# Mutating a nanobody against 7-cyano-7-deazaguanine synthase

The target was 7-cyano-7-deazaguanine synthase from Methanopyri.

Target sequence: MATTVVLCSGGLDSSVIAKWAVEELGGRVICLFVDYGQRNAPFERRAAERIAEAVGAEFETVGTFWLRRLCPDNPMFAGRLPREAGTEDLSANWLPARNWNLLGVAAALCDHLYLEGEDDEFHIVWGINAEEAERFPDNTKEFADAVAEALKRGLPSRPRLHSPLAELYKPGIVRLGSELGAPMELSVSCYNPIWEDDTPVHCGECEACYHRKRAFERAGIEDPTEYLE

Starting nanobody, numbered sequentially rather than by an antibody scheme: EVQLVESGGGVVQPGGSLRLSCAASGFTIKDYNLYWYRQAAGIERELIASIYFFGWTRYVDSVKGRFTISRDNSENTMYLQMNSLRAEDTGLYYCAAVNLKDRDPRLAYWGQGTLVTVSS

A model of the two together, with the target as the first chain:
Amino acid sequence: MATTVVLCSGGLDSSVIAKWAVEELGGRVICLFVDYGQRNAPFERRAAERIAEAVGAEFETVGTFWLRRLCPDNPMFAGRLPREAGTEDLSANWLPARNWNLLGVAAALCDHLYLEGEDDEFHIVWGINAEEAERFPDNTKEFADAVAEALKRGLPSRPRLHSPLAELYKPGIVRLGSELGAPMELSVSCYNPIWEDDTPVHCGECEACYHRKRAFERAGIEDPTEYLE
Amino acid sequence: EVQLVESGGGVVQPGGSLRLSCAASGFTIKDYNLYWYRQAAGIERELIASIYFFGWTRYVDSVKGRFTISRDNSENTMYLQMNSLRAEDTGLYYCAAVNLKDRDPRLAYWGQGTLVTVSS
Repeated sequence: MATTVVLCSGGLDSSVIAKWAVEELGGRVICLFVDYGQRNAPFERRAAERIAEAVGAEFETVGTFWLRRLCPDNPMFAGRLPREAGTEDLSANWLPARNWNLLGVAAALCDHLYLEGEDDEFHIVWGINAEEAERFPDNTKEFADAVAEALKRGLPSRPRLHSPLAELYKPGIVRLGSELGAPMELSVSCYNPIWEDDTPVHCGECEACYHRKRAFERAGIEDPTEYLE
Repeated sequence: EVQLVESGGGVVQPGGSLRLSCAASGFTIKDYNLYWYRQAAGIERELIASIYFFGWTRYVDSVKGRFTISRDNSENTMYLQMNSLRAEDTGLYYCAAVNLKDRDPRLAYWGQGTLVTVSS
């Protein structure tokens, strides 16, 4: 019996990897939302839950609020909006050890389930991509390969790490998601989202909305996102 | 010059097998998702099988278990093994390629098609 833990942030990439995990790996799939104090955590957590429901996965949450204690003045905790891409300072957008901690939380869950004795095959899926790899060292394929080796050596559950989006830019991710039938309309990119019924609505005016619209346009895929008028 | 050239089509009896090839020139298929489409007379072209640059495969239900898509990056060629062929499999078979790693993956390369006829 196999169990897959998907690191599900509620963003666009999350919707694609969640669908990918269900379709390509099968078995028990758990979408794990890690709340480290991010600006839109309540909206993103709801999006991650709806994505899990839509793909037929289980949903779990965990908080790592201790990171705020170690990094109290980090701009990512102060609720500051990121600057436009291309000119951003690493220090302004870098949350110390973010992906290290996310992978650690997923790995702990795998080991816990292994010790319970129900499953003997474990997988971790995360949504690193080529755009983020250009900016952040913990999003590179080189980092992913190093962590995959560490997981094999350091954990009795020996989870396999999958990085299906690692070499894709946003338009390629959108196209993959469309081909898989991923619930991209349930994901949240917007800095100022609202919920109408069970669907997130994007403001259409923020930087994140611009990048999202551009990704669908460049993919040649009709944008399923609801935007405010 | 970029080309995709299909081959291996022909006439076959129901229950028979064919292997289609799609040879690429002018680019390397390593970074591309590759697709097989088919088009029966009077019907829109339909996607039937996909193989992603990282090796994943997908099939429509009507061909699952009967058709197998594969790729050989060293020969720059994709294949479609078709088993247990039925009359409804008759049509033109096209290959297509898309670079999903591109920042603008709208562009596709298409072959000209190879005819498969399943008749008693």

Every structure and binding outcome here was a computed prediction, with no affinity measurement behind it.

## F54V and P105M

The nanobody's Phe54, in CDR2, grazed target Pro164. Its Pro105, in CDR3, sat against target Pro171 and Ala219 and made a backbone hydrogen bond to Arg175.

The mutations were predicted to impair binding severely, so the starting design remained the parent. No reliable pose emerged, though methionine may have been too long for proline's place.

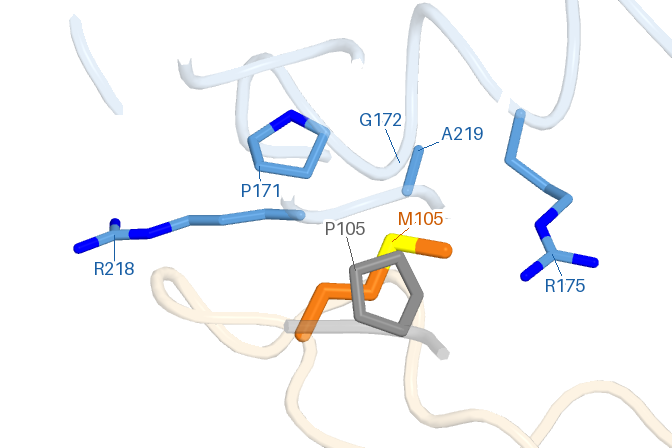
P105M near target Pro171, Arg175 and Ala219, with the old side chain gray, the new one orange and target residues blue. The close-ups each come from a single predicted structure, whose polar contacts are dashed; a bond that most other predictions lack is treated as absent in the text.

## R103H and P105Y

In CDR3, Arg103 formed a salt bridge with target Glu134 and leaned on Tyr169, while the nanobody's Pro105 touched target Pro171 and Ala219.

Predicted binding was badly impaired, and the mutant could not be placed confidently. Histidine, shorter and mostly neutral, would probably weaken the salt bridge, and tyrosine might crowd its neighbors.

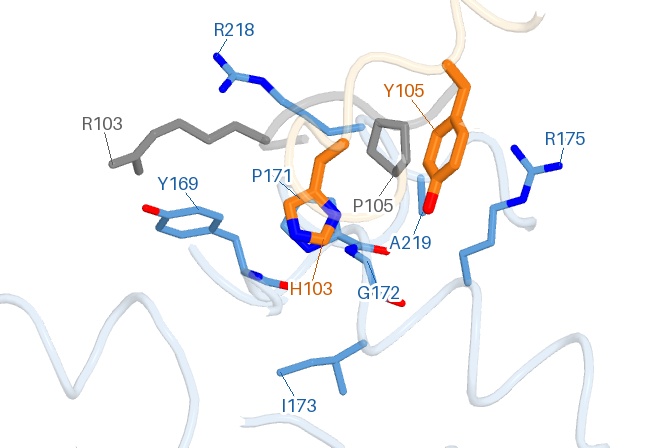
P105Y and R103H overlaid on the parent's pose, near target Tyr169, Pro171 and Arg175.

## V98L, L100F and R106T

Three CDR3 residues changed. Val98 touched target Arg175, Leu100 met target Arg175 and Leu176, and Arg106 lay along target Arg218, Ala219 and Gly220.

This combination was predicted to impair binding greatly. Without a trustworthy pose, the loss could not be assigned to any one mutation.

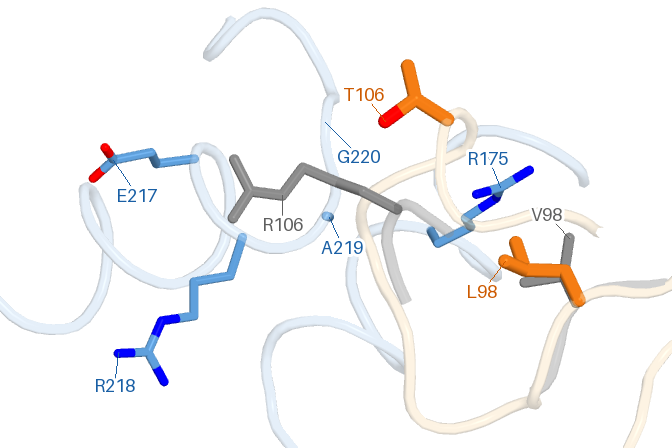
R106T and V98L on the parent's pose, beside target Arg175, Arg218 and Ala219.

## W56T and R103W

Trp56 in CDR2 spread its rings across target Trp20, Glu24, Pro164 and Leu176. The nanobody's Arg103 paired with target Glu134.

The prediction was sharply impaired binding, with no dependable pose. Threonine offers much less surface than tryptophan, and tryptophan cannot replace arginine's charge, so both contacts may have suffered.

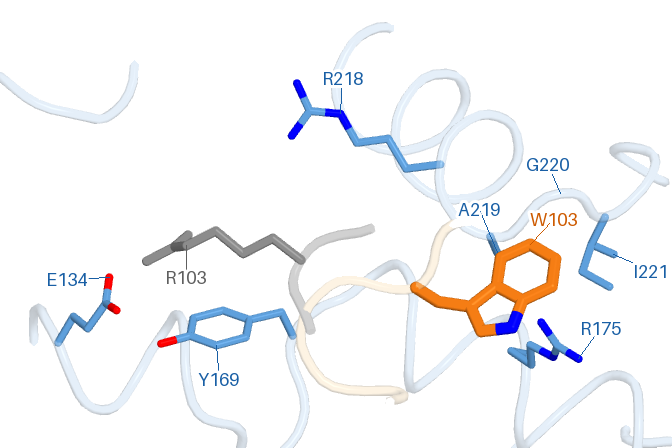
R103W laid onto the parent's pose, with target Glu134, Tyr169 and Arg218.

## W56L and K101N

Here Trp56, the nanobody's contact with the target patch around Trp20, changed alongside Lys101, a CDR3 residue salt-bridged to target Glu167.

The pair was predicted to impair binding, and the pose was uncertain. Leucine preserved hydrophobic character without a flat aromatic face, while asparagine removed a positive charge. Either could have mattered.

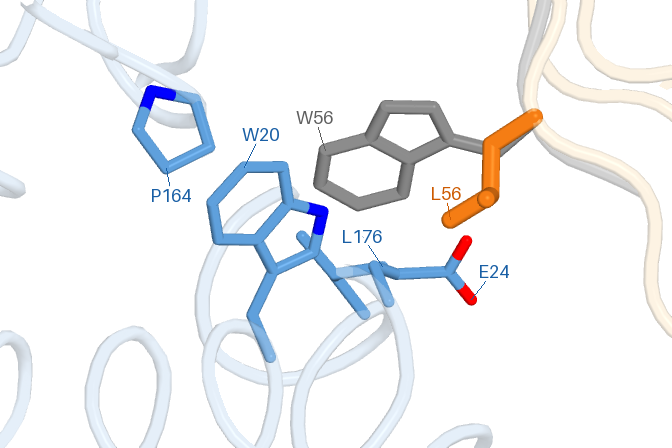
W56L on the parent's pose, among target Trp20, Glu24, Pro164 and Leu176.

## W56Q, L100F and D104S

The parent's Trp56 and Leu100 both touched target Leu176, among other residues. Its Asp104, in CDR3, only brushed target Arg218.

Binding was impaired in the prediction, which gave no firm placement. Exchanging an aromatic ring for polar glutamine plausibly cost packing, although the other mutations could have contributed.

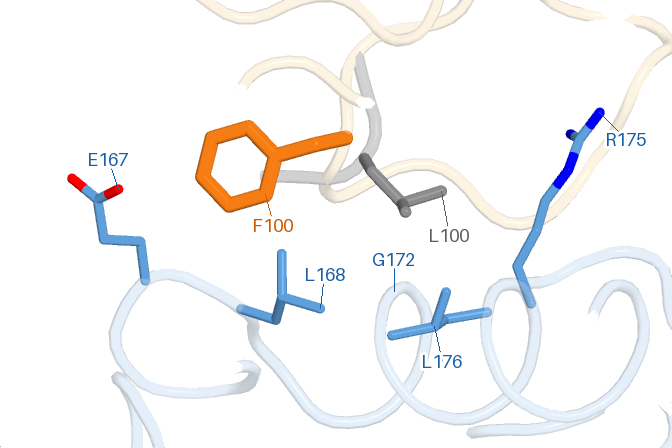
L100F superimposed on the parent's pose, near target Leu168, Arg175 and Leu176.

## K101R and R103E

Both CDR3 residues held salt bridges, Lys101 to target Glu167 and Arg103 to target Glu134.

These mutations were predicted to impair binding heavily. No convincing pose was found, but charge reversal was the likelier culprit: K101R preserved a positive charge, whereas R103E would bring two acids together.

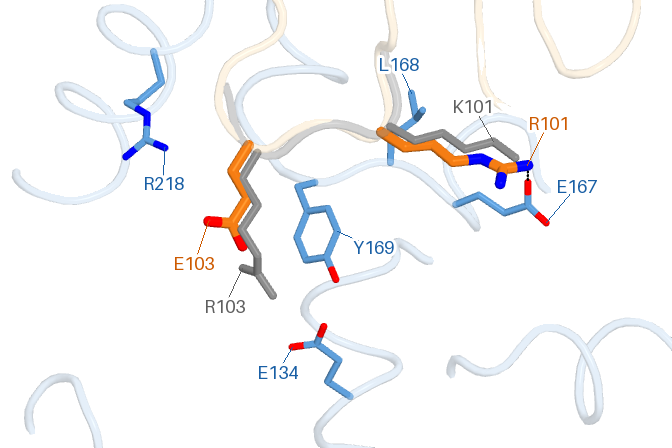
R103E and K101R with target Glu134, Glu167 and Tyr169.

## R58Y, K101R and R103D

Arg58 in CDR2 formed a salt bridge with target Glu23 and rested on Leu180. The nanobody's Lys101 and Arg103 paired with target Glu167 and Glu134, respectively.

Predicted binding was drastically impaired, leaving the new contacts unresolved. Removing two arginines probably deprived two target glutamates of their partners.

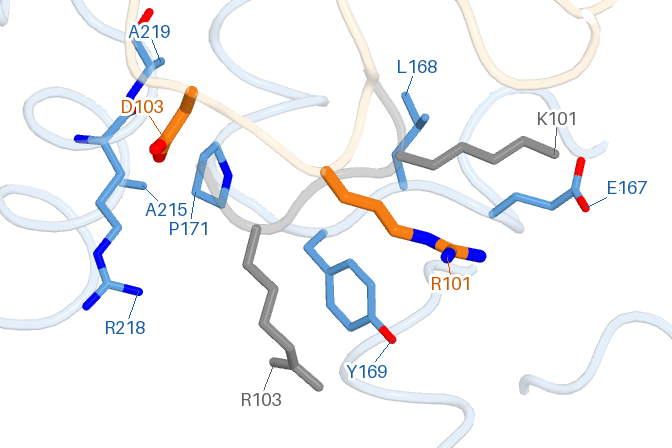
R103D and K101R on the parent's pose, near target Glu167, Tyr169 and Arg218.

## W56F and D104E

The nanobody's Trp56 covered target Trp20, Glu24, Pro164 and Leu176, while its Asp104 scarcely reached target Arg218.

The mutations were predicted to improve binding, and this mutant became the parent. Phe56 settled against target Glu23 and Leu180, and Glu104 made fuller contact with target Arg218. A smaller aromatic ring may have fitted these helices better, or the longer acid may have reached the arginine more easily. Their effects were not separated.

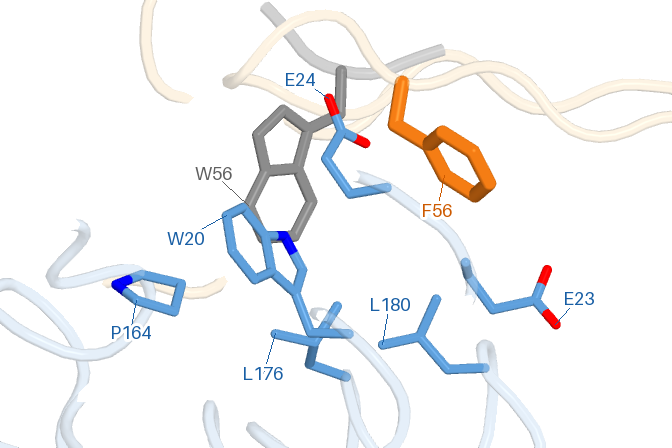
W56F among target Trp20, Glu23, Glu24 and Leu180.

## V98L, R103E and E104D

In the new parent's CDR3, Val98 touched target Arg175, Arg103 engaged target Glu134 and Tyr169, and Glu104 met target Arg218.

A large impairment of binding was predicted, without a credible pose. Every mutant lacking Arg103 had fared very poorly, which suggested that its salt bridge mattered, although it was never changed alone.

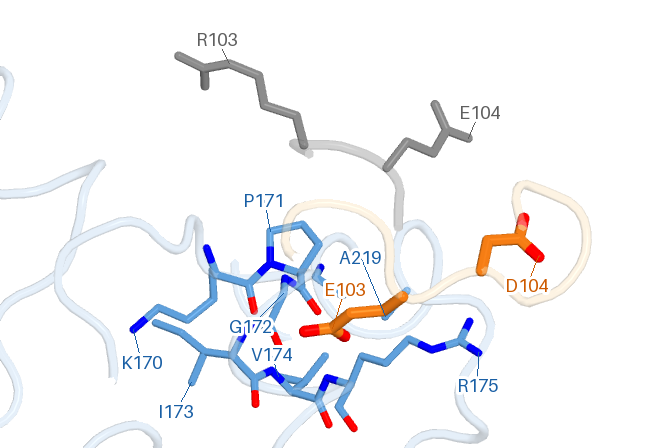
R103E and E104D overlaid on the parent's pose, near target Pro171, Arg175 and Ala219.

## K101R and P105V

The parent's Lys101 paired with target Glu167. Its Pro105 nestled against target Pro171, Arg175 and Ala219, with a backbone hydrogen bond to Arg175.

Together, the changes were predicted to impair binding, and neither was kept. Arg101 preserved the salt bridge. Val105 still touched target Pro171 and gained a backbone hydrogen bond with Arg218, but lost Arg175 and Ala219. The nanobody's Val98 also left target Arg175, so a looser hold there may have outweighed the new bond.

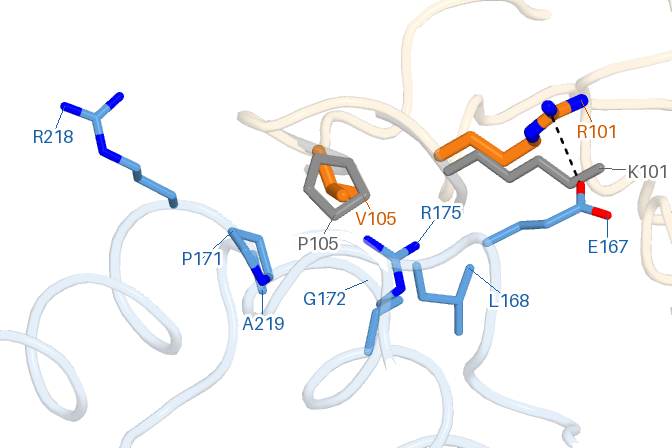
P105V and K101R beside target Glu167, Pro171, Arg175 and Arg218.

## Y35R and K101N

Tyr35 in CDR1 lay against target Glu179 and hydrogen-bonded to it, while the nanobody's Lys101 bridged to target Glu167.

Binding was predicted to be strongly impaired, and no reliable pose remained. Arginine might seem a natural partner for glutamate, but it may not have reproduced tyrosine's geometry. Asparagine also gave up a salt bridge.

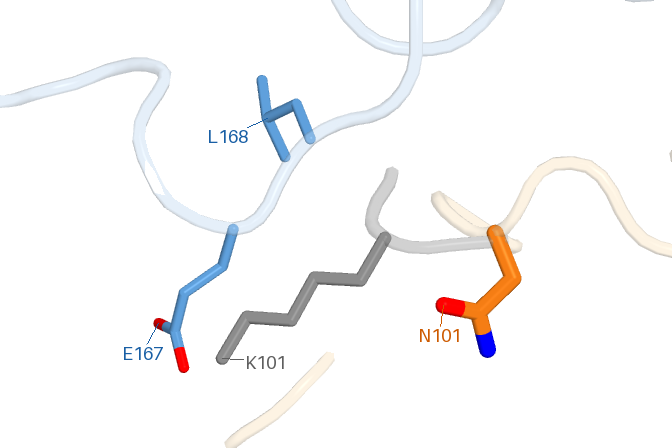
K101N on the parent's pose, next to target Glu167 and Leu168.

## Y35K and L100M

The parent's Tyr35 bonded to target Glu179, and its Leu100 rested on target Arg175 and Leu176, along the same helix.

This pair was predicted to impair binding severely. The contacts could not be established, but two flexible chains may have fitted the helix less well than a ring and a branched side chain.

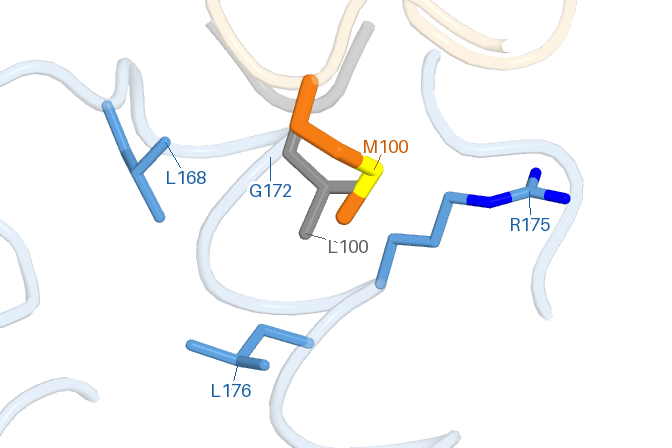
L100M with target Leu168, Gly172, Arg175 and Leu176.

## V98L, K101R and D102A

Within CDR3, Val98 touched target Arg175, Lys101 paired with target Glu167, and Asp102 skimmed target Gly172.

Predicted binding improved, and all three mutations passed into the next parent. Leu98 and Arg101 kept their predecessors' partners, while Ala102 made no lasting contact. The nanobody's Leu100 gained target Leu168 and Gly172, and its Pro105 also reached Gly172, although its Arg106 lost packing on target Arg218 and Ala219 and a backbone hydrogen bond.

The loop may have settled closer around target Gly172. V98L and K101R had both appeared in rejected mutants, a reminder that a poor combination need not condemn each member.

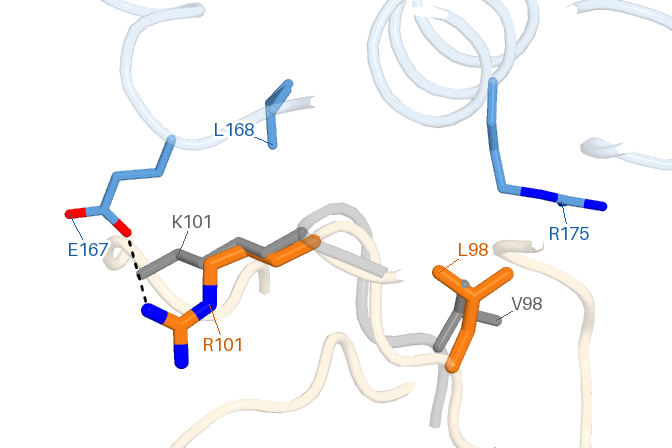
K101R and V98L beside target Glu167, Leu168 and Arg175.

## N33T, E104D and P105V

Asn33 in CDR1 lightly touched target Glu179. In CDR3, Glu104 met target Arg218, and Pro105 contacted target Pro171, Gly172, Arg175 and Ala219.

The trio was predicted to improve binding and was carried forward. Thr33 had no stable contact, and Asp104 only grazed target Arg218. Val105 kept all of proline's contacts and added a backbone hydrogen bond with target Arg218. Elsewhere, the nanobody's Phe54 reached target Leu176, and its Arg106 traded hydrogen bonds to target Glu217 and Arg218 for packing on Arg218.

Unlike in the earlier P105V mutant, valine gained its bond without surrendering target Arg175, so its value probably depended on the surrounding sequence.

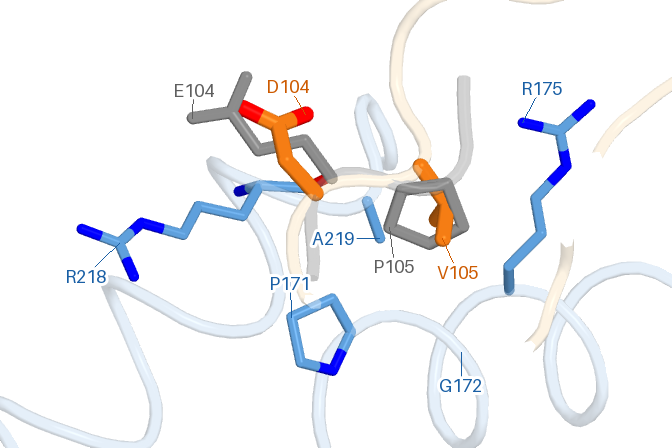
P105V and E104D against target Pro171, Arg175, Arg218 and Ala219.

## K30S and L107E

Neither Lys30 in CDR1 nor Leu107 in CDR3 consistently touched the target.

Replacing them was predicted to improve binding, making this mutant the parent. The new residues made no steady contacts either, but the nanobody's Arg58 gained a hydrogen bond to the backbone of target Leu180, and its Arg106 regained target Ala219. The effect may have been indirect, as contacts at the mutated sites did not explain it.

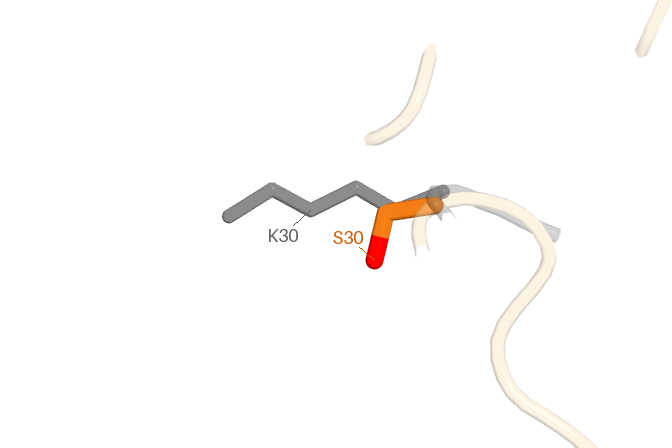
K30S, with no target residue close enough to draw.

## F56W, A102E and V105A

The parent's Phe56 lay against target Trp20, Glu24 and Leu180, and its Ala102 brushed target Tyr169. Its Val105 covered target Pro171, Gly172, Arg175 and Ala219.

The mutations were predicted to impair binding greatly and were dropped. Trp56 kept the same partners and added a hydrogen bond to target Glu24, while Glu102 remained peripheral. Ala105 retained its backbone hydrogen bonds but packed only against target Pro171. That lost packing was a plausible cause, though the added negative charge could also have hurt.

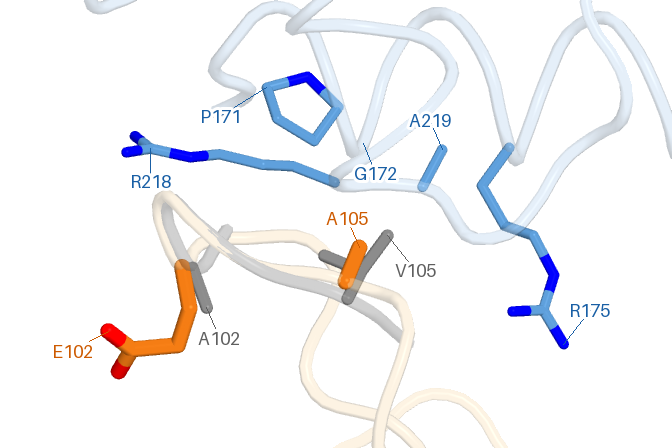
V105A and A102E near target Pro171, Gly172, Arg175 and Ala219.

## The final design

The best design was the K30S and L107E mutant, which also carried N33T, W56F, V98L, K101R, D102A and P105V, with position 104 back at aspartate. Its predicted binding was greatly improved over the start, and its interface was modelled with confidence.

Final sequence: EVQLVESGGGVVQPGGSLRLSCAASGFTISDYTLYWYRQAAGIERELIASIYFFGFTRYVDSVKGRFTISRDNSENTMYLQMNSLRAEDTGLYYCAALNLRARDVREAYWGQGTLVTVSS

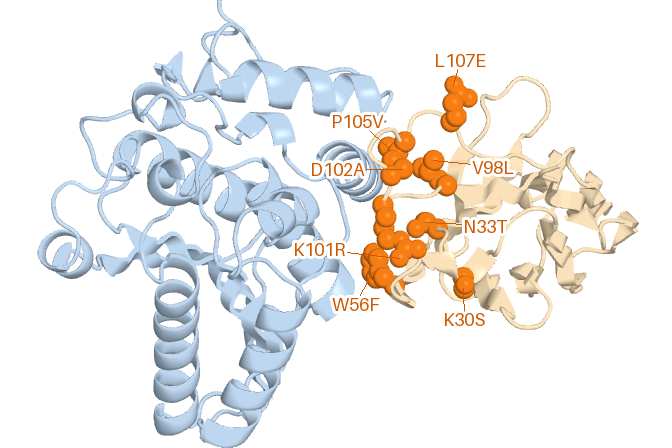
The final complex, with the target pale blue, the nanobody pale orange and side chains that differ from the start as orange spheres.

## What this target wants from a binder

The predictions favored positive side chains facing the target's glutamates: nanobody Arg58 at target Glu23, Arg101 at target Glu167 and Arg103 at target Glu134. Target Glu179 was instead served by hydrogen bonds from the nanobody's Tyr35 and Tyr52.

For packing, they favored an aromatic ring at binder position 56, with phenylalanine meeting target Trp20, Glu24 and Leu180. The nanobody's unchanged Phe53 covered target Glu167 and Leu168. Its Leu98, Leu100 and Val105 surrounded target Arg175 with aliphatic side chains, while the backbones of its Val105 and Arg106 bonded to target Arg218.

The predictions disfavored mutants that replaced the binder's Arg103, put a basic residue at 35, removed the ring at 56, exchanged Leu100 for phenylalanine or methionine, or made 105 bulky or very small. Because mutations always came in groups, these preferences were inferences from combinations.